Editing a nanobody against a loop surface of a phosphotyrosine phosphatase

A protein surface made of loops poses a mixed chemical problem. Exposed backbone, hydroxyl groups, hydrophobic side chains and charges lie close together, and a binder must repay each polar group for the water it displaces. Here that surface belonged to a low molecular weight phosphotyrosine protein phosphatase from an echinoderm, and the binder was a nanobody (VHH). All structures and binding effects described here were computed, and none was measured.

Target sequence: MAVAANKSVLFVCLGNICRSVTSEALFRQLAEEKGFASDWKIDSAATSTYQIGDEPDSRTNQTLEKMGRKRSKHIARQITKQDFKDFQYIFGFDQSNISNINRVKPKDSKSQVLLMGKYGKNGDEIVEDPYYHDMAAFDTMYEQCDRCVRAFIAEVEPGK

Starting nanobody: QVQLVESGGGLVQAGGSLRLSCAASGNLLNYYKMGWYRQTPGSQRELVATIFISVYSPAGNTNYVDSVKGRFTISGDNAKNTVYLQMSSLKPEDTAVYYCNLRNINFELRKVDDYWGQGTQVTVSS

Co-folded model of the target and the binder:
Amino acid sequence: MAVAANKSVLFVCLGNICRSVTSEALFRQLAEEKGFASDWKIDSAATSTYQIGDEPDSRTNQTLEKMGRKRSKHIARQITKQDFKDFQYIFGFDQSNISNINRVKPKDSKSQVLLMGKYGKNGDEIVEDPYYHDMAAFDTMYEQCDRCVRAFIAEVEPGK
Amino acid sequence: QVQLVESGGGLVQAGGSLRLSCAASGNLLNYYKMGWYRQTPGSQRELVATIFISVYSPAGNTNYVDSVKGRFTISGDNAKNTVYLQMSSLKPEDTAVYYCNLRNINFELRKVDDYWGQGTQVTVSS
């Protein structure tokens, strides 16, 4: 059995149109800027089926562009058992994400299921779902994701 | 490239039932999502229900807007490339033009293409 790919990360939220897409875009683009993107497998997925086949929420891409990032073209998909073979690091954004990821996780998986806000060290360990809220919620979500992704990069790619 | 034909609309008394049909033809991909949207004059189209369809998976995944949960059921007949919306316990506020949508999905190319039907009127009298 192949071990989960070294240097691989999957970002997982409820719908795969807001939080996980933002974090995937941030990780990929920071990795490109720092010269290590080709070493990593990078993707995002949903715990639910609600948004399968959807493009990112328009507010997700509006916020990415406002903050100087390229838009995401990700198409929402659901997490699969194969993802636990393909990804070493699997992030959720709230406790419901973590619970639902663990419910799918095979017993023999060595993937680490992690809470994104753990890396932020700012007292706000939960990245709240912005979907039913205004653009200020999307700004807050972006800033939390950016801080946490940068901290994760510092841990897994020291000196970059 | 994809054509959608809706049918099954009409006039019904509150508490009654209707079944809408949407038949798809043309170049369907291995993954696509079909759904029903509705619109009243002066408002934007509202999602009602969707079904995600894959040639590789068992029965399709369905989703509903909260206002119709428990009353409406979306289902598919893959042999006929047709989806149905079974509407029960109809209320006057369900009165709208109902539109069928099909979204062809290419996950590898990250490309979607949307197609729309012409719409069918549903009128629920009190």

Residues were numbered sequentially along each chain, without an antibody numbering scheme. Every edit was made in the binder, and each step was compared with the baseline, the best design up to that point.

Step 1 combined K33N in CDR1 with R103K in CDR3. Both old residues formed salt bridges with target D54; K33 also hydrogen-bonded to the backbone of target I52, and R103 to that of target G53. Scored against the target, the variant showed a predicted gain in affinity and became the baseline. N33 hydrogen-bonded to the backbone of target T49 and I52, while K103 kept the salt bridge and packed on target G53. Binder L47 gained packing on target Y50, and binder T50 gained packing and a hydrogen bond with target T49, although binder N61 and V112 each lost a contact. The shorter side chain at 33 may have let the loop settle closer, but the two edits were not separated.

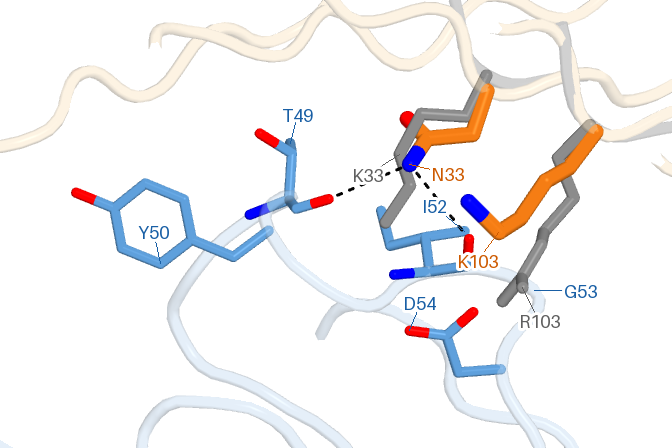
K33N and R103K near target T49, Y50, I52, G53 and D54, with the old binder laid onto the new pose; old side chains are gray, new ones orange and target residues blue. Here and below, any dashes link polar atoms that lie close in one sampled model; only those that persist from model to model count as bonds in the text.

Step 2 made D114K at a CDR3 position that had no steady target contact. The edit was predicted to make the nanobody bind better and was carried forward. K114 formed a salt bridge with target D54. Replacing a like charge with an opposite one near that aspartate probably explained the gain.

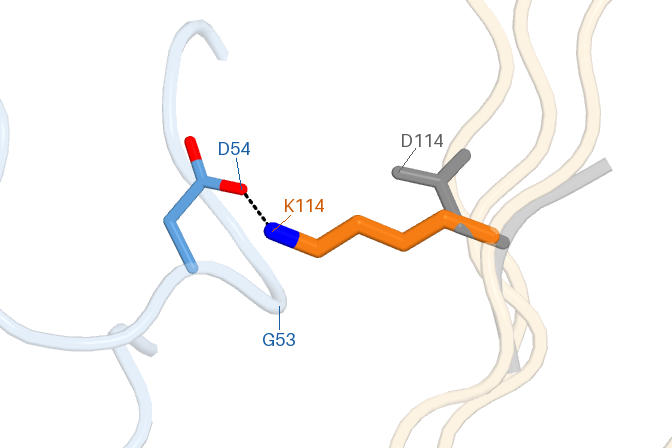
D114K near target G53 and D54.

Step 3 paired N33L with F107W. N33 held the backbone of target T49 and I52, and F107 in CDR3 packed on target I75 and R77. Under these edits, predicted affinity went down, and the baseline stood. L33 packed on target T49 and I52, but its side chain could not hydrogen-bond. W107 additionally reached target I52, and binder K103 gained a hydrogen bond to that residue's backbone, while binder T50, N63 and I105 each lost a contact. The added hydrophobic bulk apparently did not repay these losses.

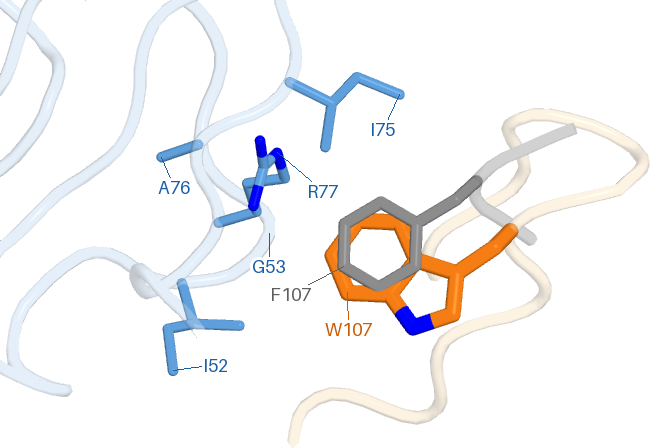
F107W near target I52, G53, I75, A76 and R77.

Step 4 combined N33K, at the asparagine bonded to the target backbone, with I105L, at a CDR3 isoleucine that packed on target I52 and G53. The variant showed a large loss in computed affinity. The pose shifted: K33 bridged to target D54 but lost the bond to target T49, and L105 kept only target G53. Binder L47 and T50 lost the contacts gained in step 1, and binder R110 paired with target E24 while nearing the like charge of target R28. The new salt bridges seemed a poor exchange for the earlier fit.

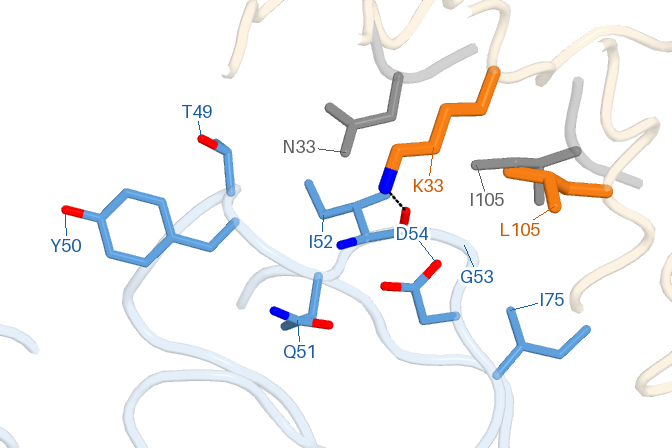
N33K and I105L near target T49, Y50, I52, G53, D54 and I75.

Step 5 combined N33K with F107L, replacing the backbone-bonding asparagine and the ring that lay on target I75 and R77. The pair was predicted to make the nanobody bind far worse. No reliable pose emerged, so neither new contacts nor each edit's share could be assigned.

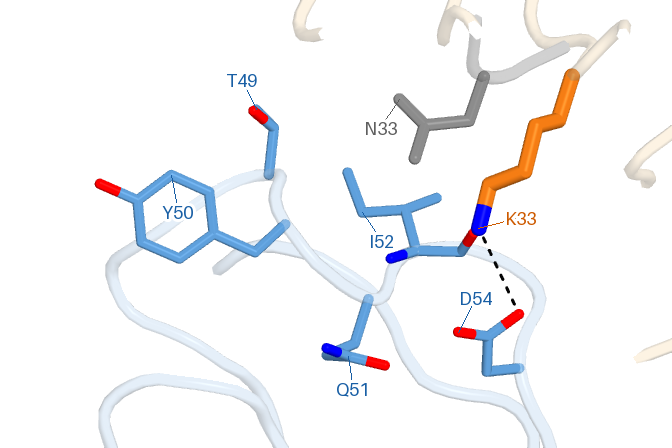
N33K near target T49, Y50, Q51, I52 and D54.

Step 6 made F52L in CDR2, where the phenylalanine packed on target T49 and I52. Modelled affinity fell sharply. L52 touched the same two residues, and the only contact lost was that of binder R110 with target I75. The contacts did not explain so large a drop, though a flat ring may cover this surface better than a leucine.

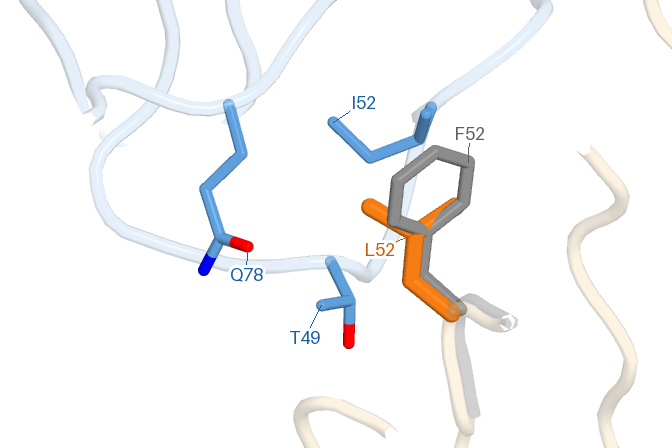
F52L near target T49, I52 and Q78.

Step 7 combined Y32R in CDR1 with Y56N in CDR2. Neither tyrosine touched the target steadily. The variant showed a predicted gain in affinity and became the baseline. Neither new residue made a steady contact either, so the contacts offered no explanation, and neither edit could be credited alone.

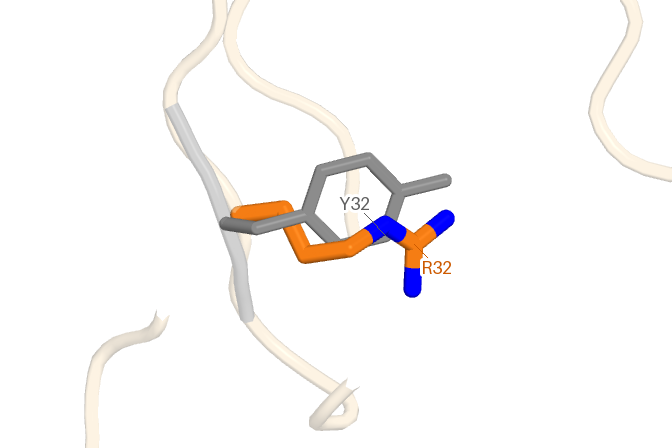
Y32R, with no target residue close enough to be drawn.

Step 8 paired T50Y with K114N. Binder T50 in CDR2 hydrogen-bonded to target T49 and packed on it and on target Y50, while K114 bridged to target D54. The edits were predicted to weaken binding greatly, and the complex could not be modelled with confidence. A tyrosine may have crowded the threonine's space, and asparagine removed the charge that had helped in step 2.

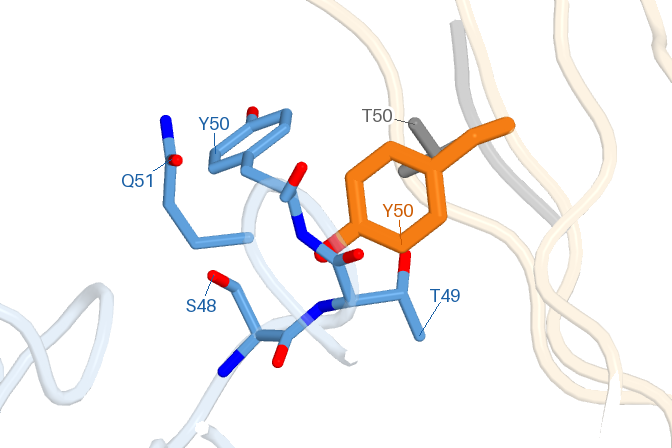
T50Y near target S48, T49, Y50 and Q51, with the variant laid onto the earlier design's pose.

Step 9 made V112L, at a CDR3 valine that packed on target G53 and I75. Predicted affinity dropped steeply, and no dependable pose was found. Leucine is also hydrophobic but is longer and branches farther out, which suggested a space fitted closely to valine.

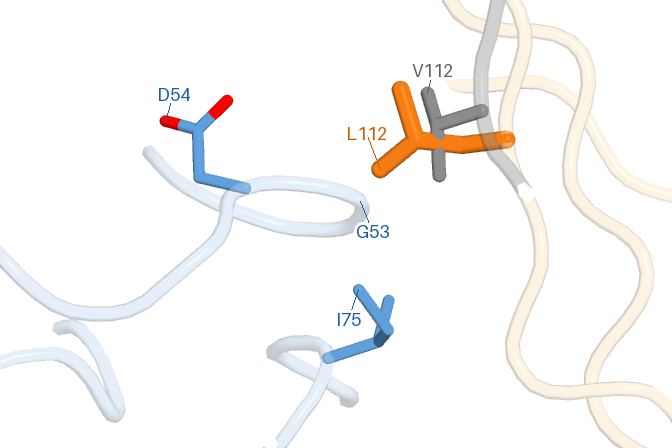
V112L near target G53, D54 and I75.

Step 10 combined T50I with F107L, replacing the threonine bonded to target T49 and the ring on target I75 and R77. The variant showed a large computed loss in affinity and had no trustworthy pose. The missing hydroxyl, the missing ring or both could have been responsible.

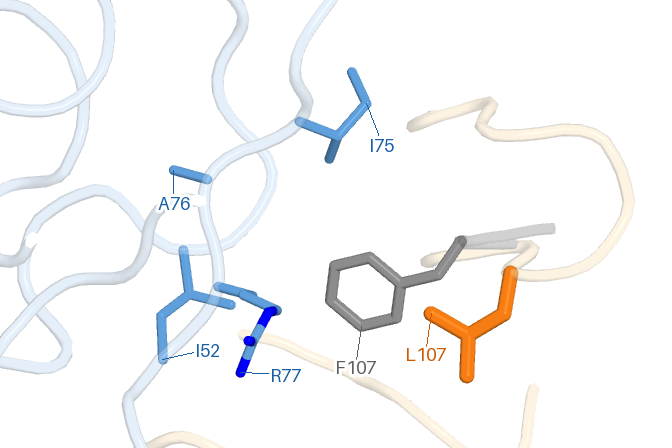
F107L near target I52, I75, A76 and R77, with the variant laid onto the earlier design's pose.

Step 11 made T50S alone, at the threonine that touched target T49 and Y50. The edit was predicted to make the nanobody bind far worse, and its placement became uncertain. Serine kept the hydroxyl, so the threonine's methyl group probably mattered, either for packing or for orienting the hydrogen bond.

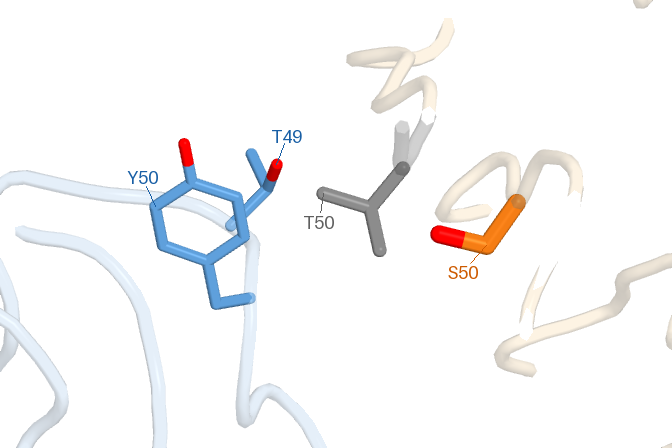
T50S near target T49 and Y50.

Step 12 paired F52Y with F107N. The first phenylalanine rested on target T49 and I52, the second on target I75 and R77. Expected affinity went down sharply, and no convincing pose remained. Both edits put polar groups at packing positions, a plausible cost that could not be divided between them.

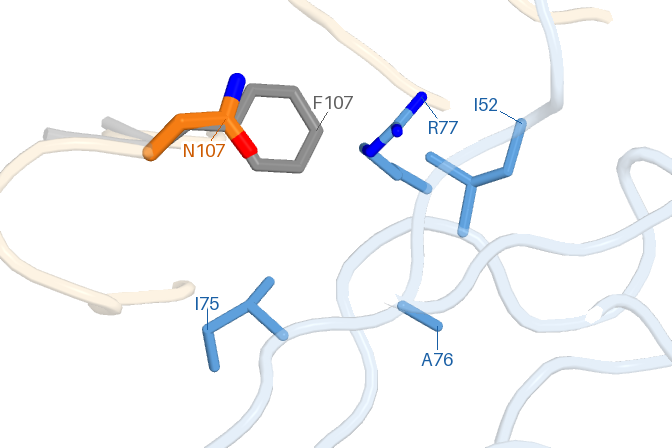
F107N near target I52, I75, A76 and R77, with the variant laid onto the earlier design's pose.

Step 13 combined F52L with R110G. Binder F52 packed on target T49 and I52, and R110 in CDR3 on target I75. The variant showed a large predicted loss in affinity. L52 kept both partners and added target Q78, but G110 only grazed target I75, and binder N63 lost a backbone hydrogen bond to target T49. Because F52L had already been costly alone, the effect of the glycine remained unclear.

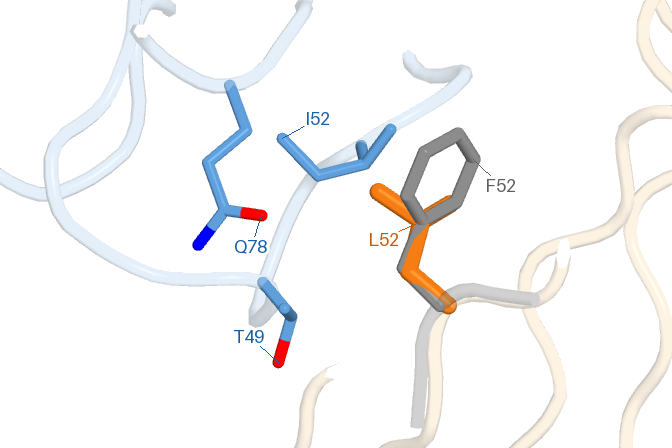
F52L near target T49, I52 and Q78.

Step 14 made I105H, at the isoleucine lying on target I52 and G53. The edit was predicted to leave binding much weaker, with no reliable pose. A flat, polar imidazole was probably a poor substitute for a branched hydrocarbon on this patch.

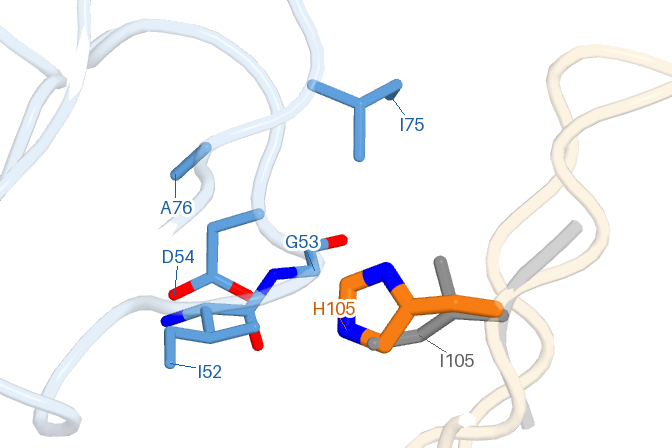
I105H near target I52, G53, D54, I75 and A76, with the variant laid onto the earlier design's pose.

Step 15 combined N33K with K103R, restoring the starting residues. N33 held the backbone of target T49 and I52, and K103 touched target G53 and D54. Computed affinity fell steeply. Both new residues bridged to target D54, but the pose shifted, with binder L47 and T50 losing contacts and R110 moving toward target E24 and R28. Step 4 had shown the same changes and shared only N33K, which pointed to the long lysine as their likely cause.

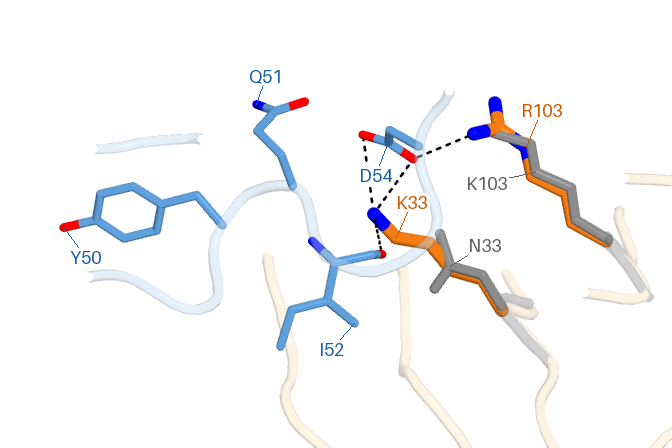
N33K and K103R near target Y50, Q51, I52 and D54, with the old binder laid onto the new pose.

Step 16 paired N33Q with F52L, changing two residues that both touched target T49 and I52. The variant showed a large predicted loss in affinity and could not be placed reliably. Glutamine's amide may have overshot the backbone groups, but F52L alone could have accounted for the loss.

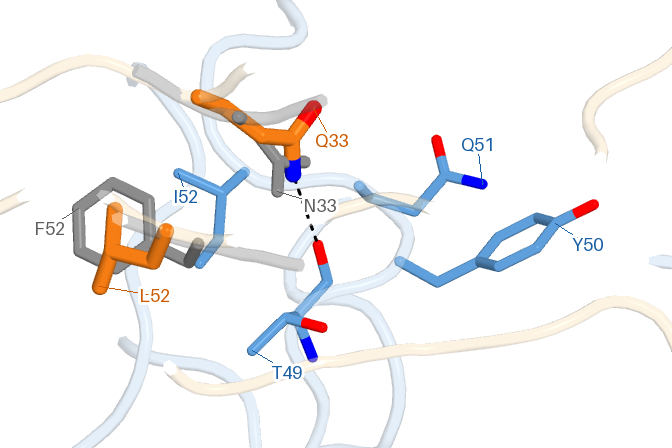
N33Q and F52L near target T49, Y50, Q51 and I52.

Step 17 combined N33S with T50V, at two residues hydrogen-bonded to target T49. The pair was predicted to make the nanobody bind far worse, and no credible pose was obtained. Serine lacked the amide, and valine kept the threonine's shape without its hydroxyl, so lost hydrogen bonds were a likely cause.

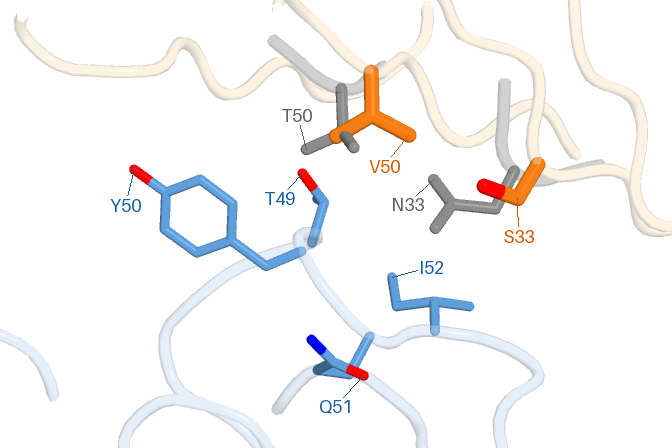
N33S and T50V near target T49, Y50, Q51 and I52.

The best design overall was the baseline from step 7, carrying Y32R, K33N, Y56N, R103K and D114K. It was predicted to bind far better than the starting nanobody, with a confidently modelled interface.

Final nanobody: QVQLVESGGGLVQAGGSLRLSCAASGNLLNYRNMGWYRQTPGSQRELVATIFISVNSPAGNTNYVDSVKGRFTISGDNAKNTVYLQMSSLKPEDTAVYYCNLKNINFELRKVDKYWGQGTQVTVSS

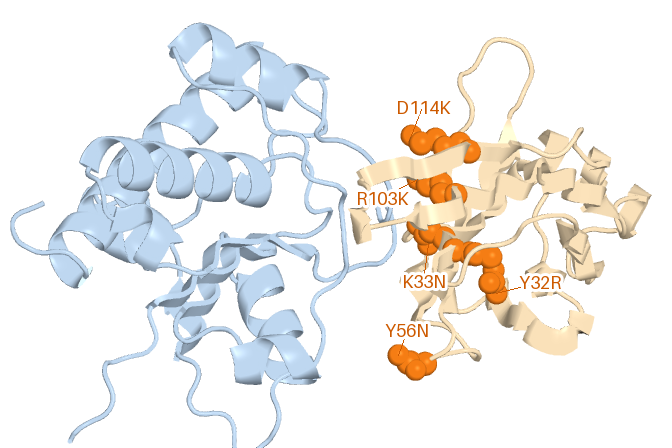
The whole final complex, with the target in pale blue, the binder in pale orange and side chains that differ from the start as orange spheres.

The predictions favored compact polar residues against the target loop from S48 to I52: asparagine at binder position 33 to reach the backbone, and threonine at 50 to supply both a hydroxyl and a methyl. The binder framework supported them, with L47, N63 and Y64 contacting target Y50, N63 also bonding to target T49, and N61 bonding to target Q78. Closely fitted hydrophobic side chains were favored beside these: binder F52 on target T49 and I52, and binder I105, F107 and V112 across target I52, G53, I75 and R77, with R110 also on target I75. Target D54 was best met by lysines at binder positions 103 and 114.

The predictions argued against lysine at binder position 33 despite its salt bridge, against polar replacements at the packing positions, and against assuming that similar side chains are interchangeable, since F52L, T50S and V112L each carried a large computed cost alone. The preferences at binder positions 33, 103, 107 and 110 were less certain, because those residues were only ever edited in pairs.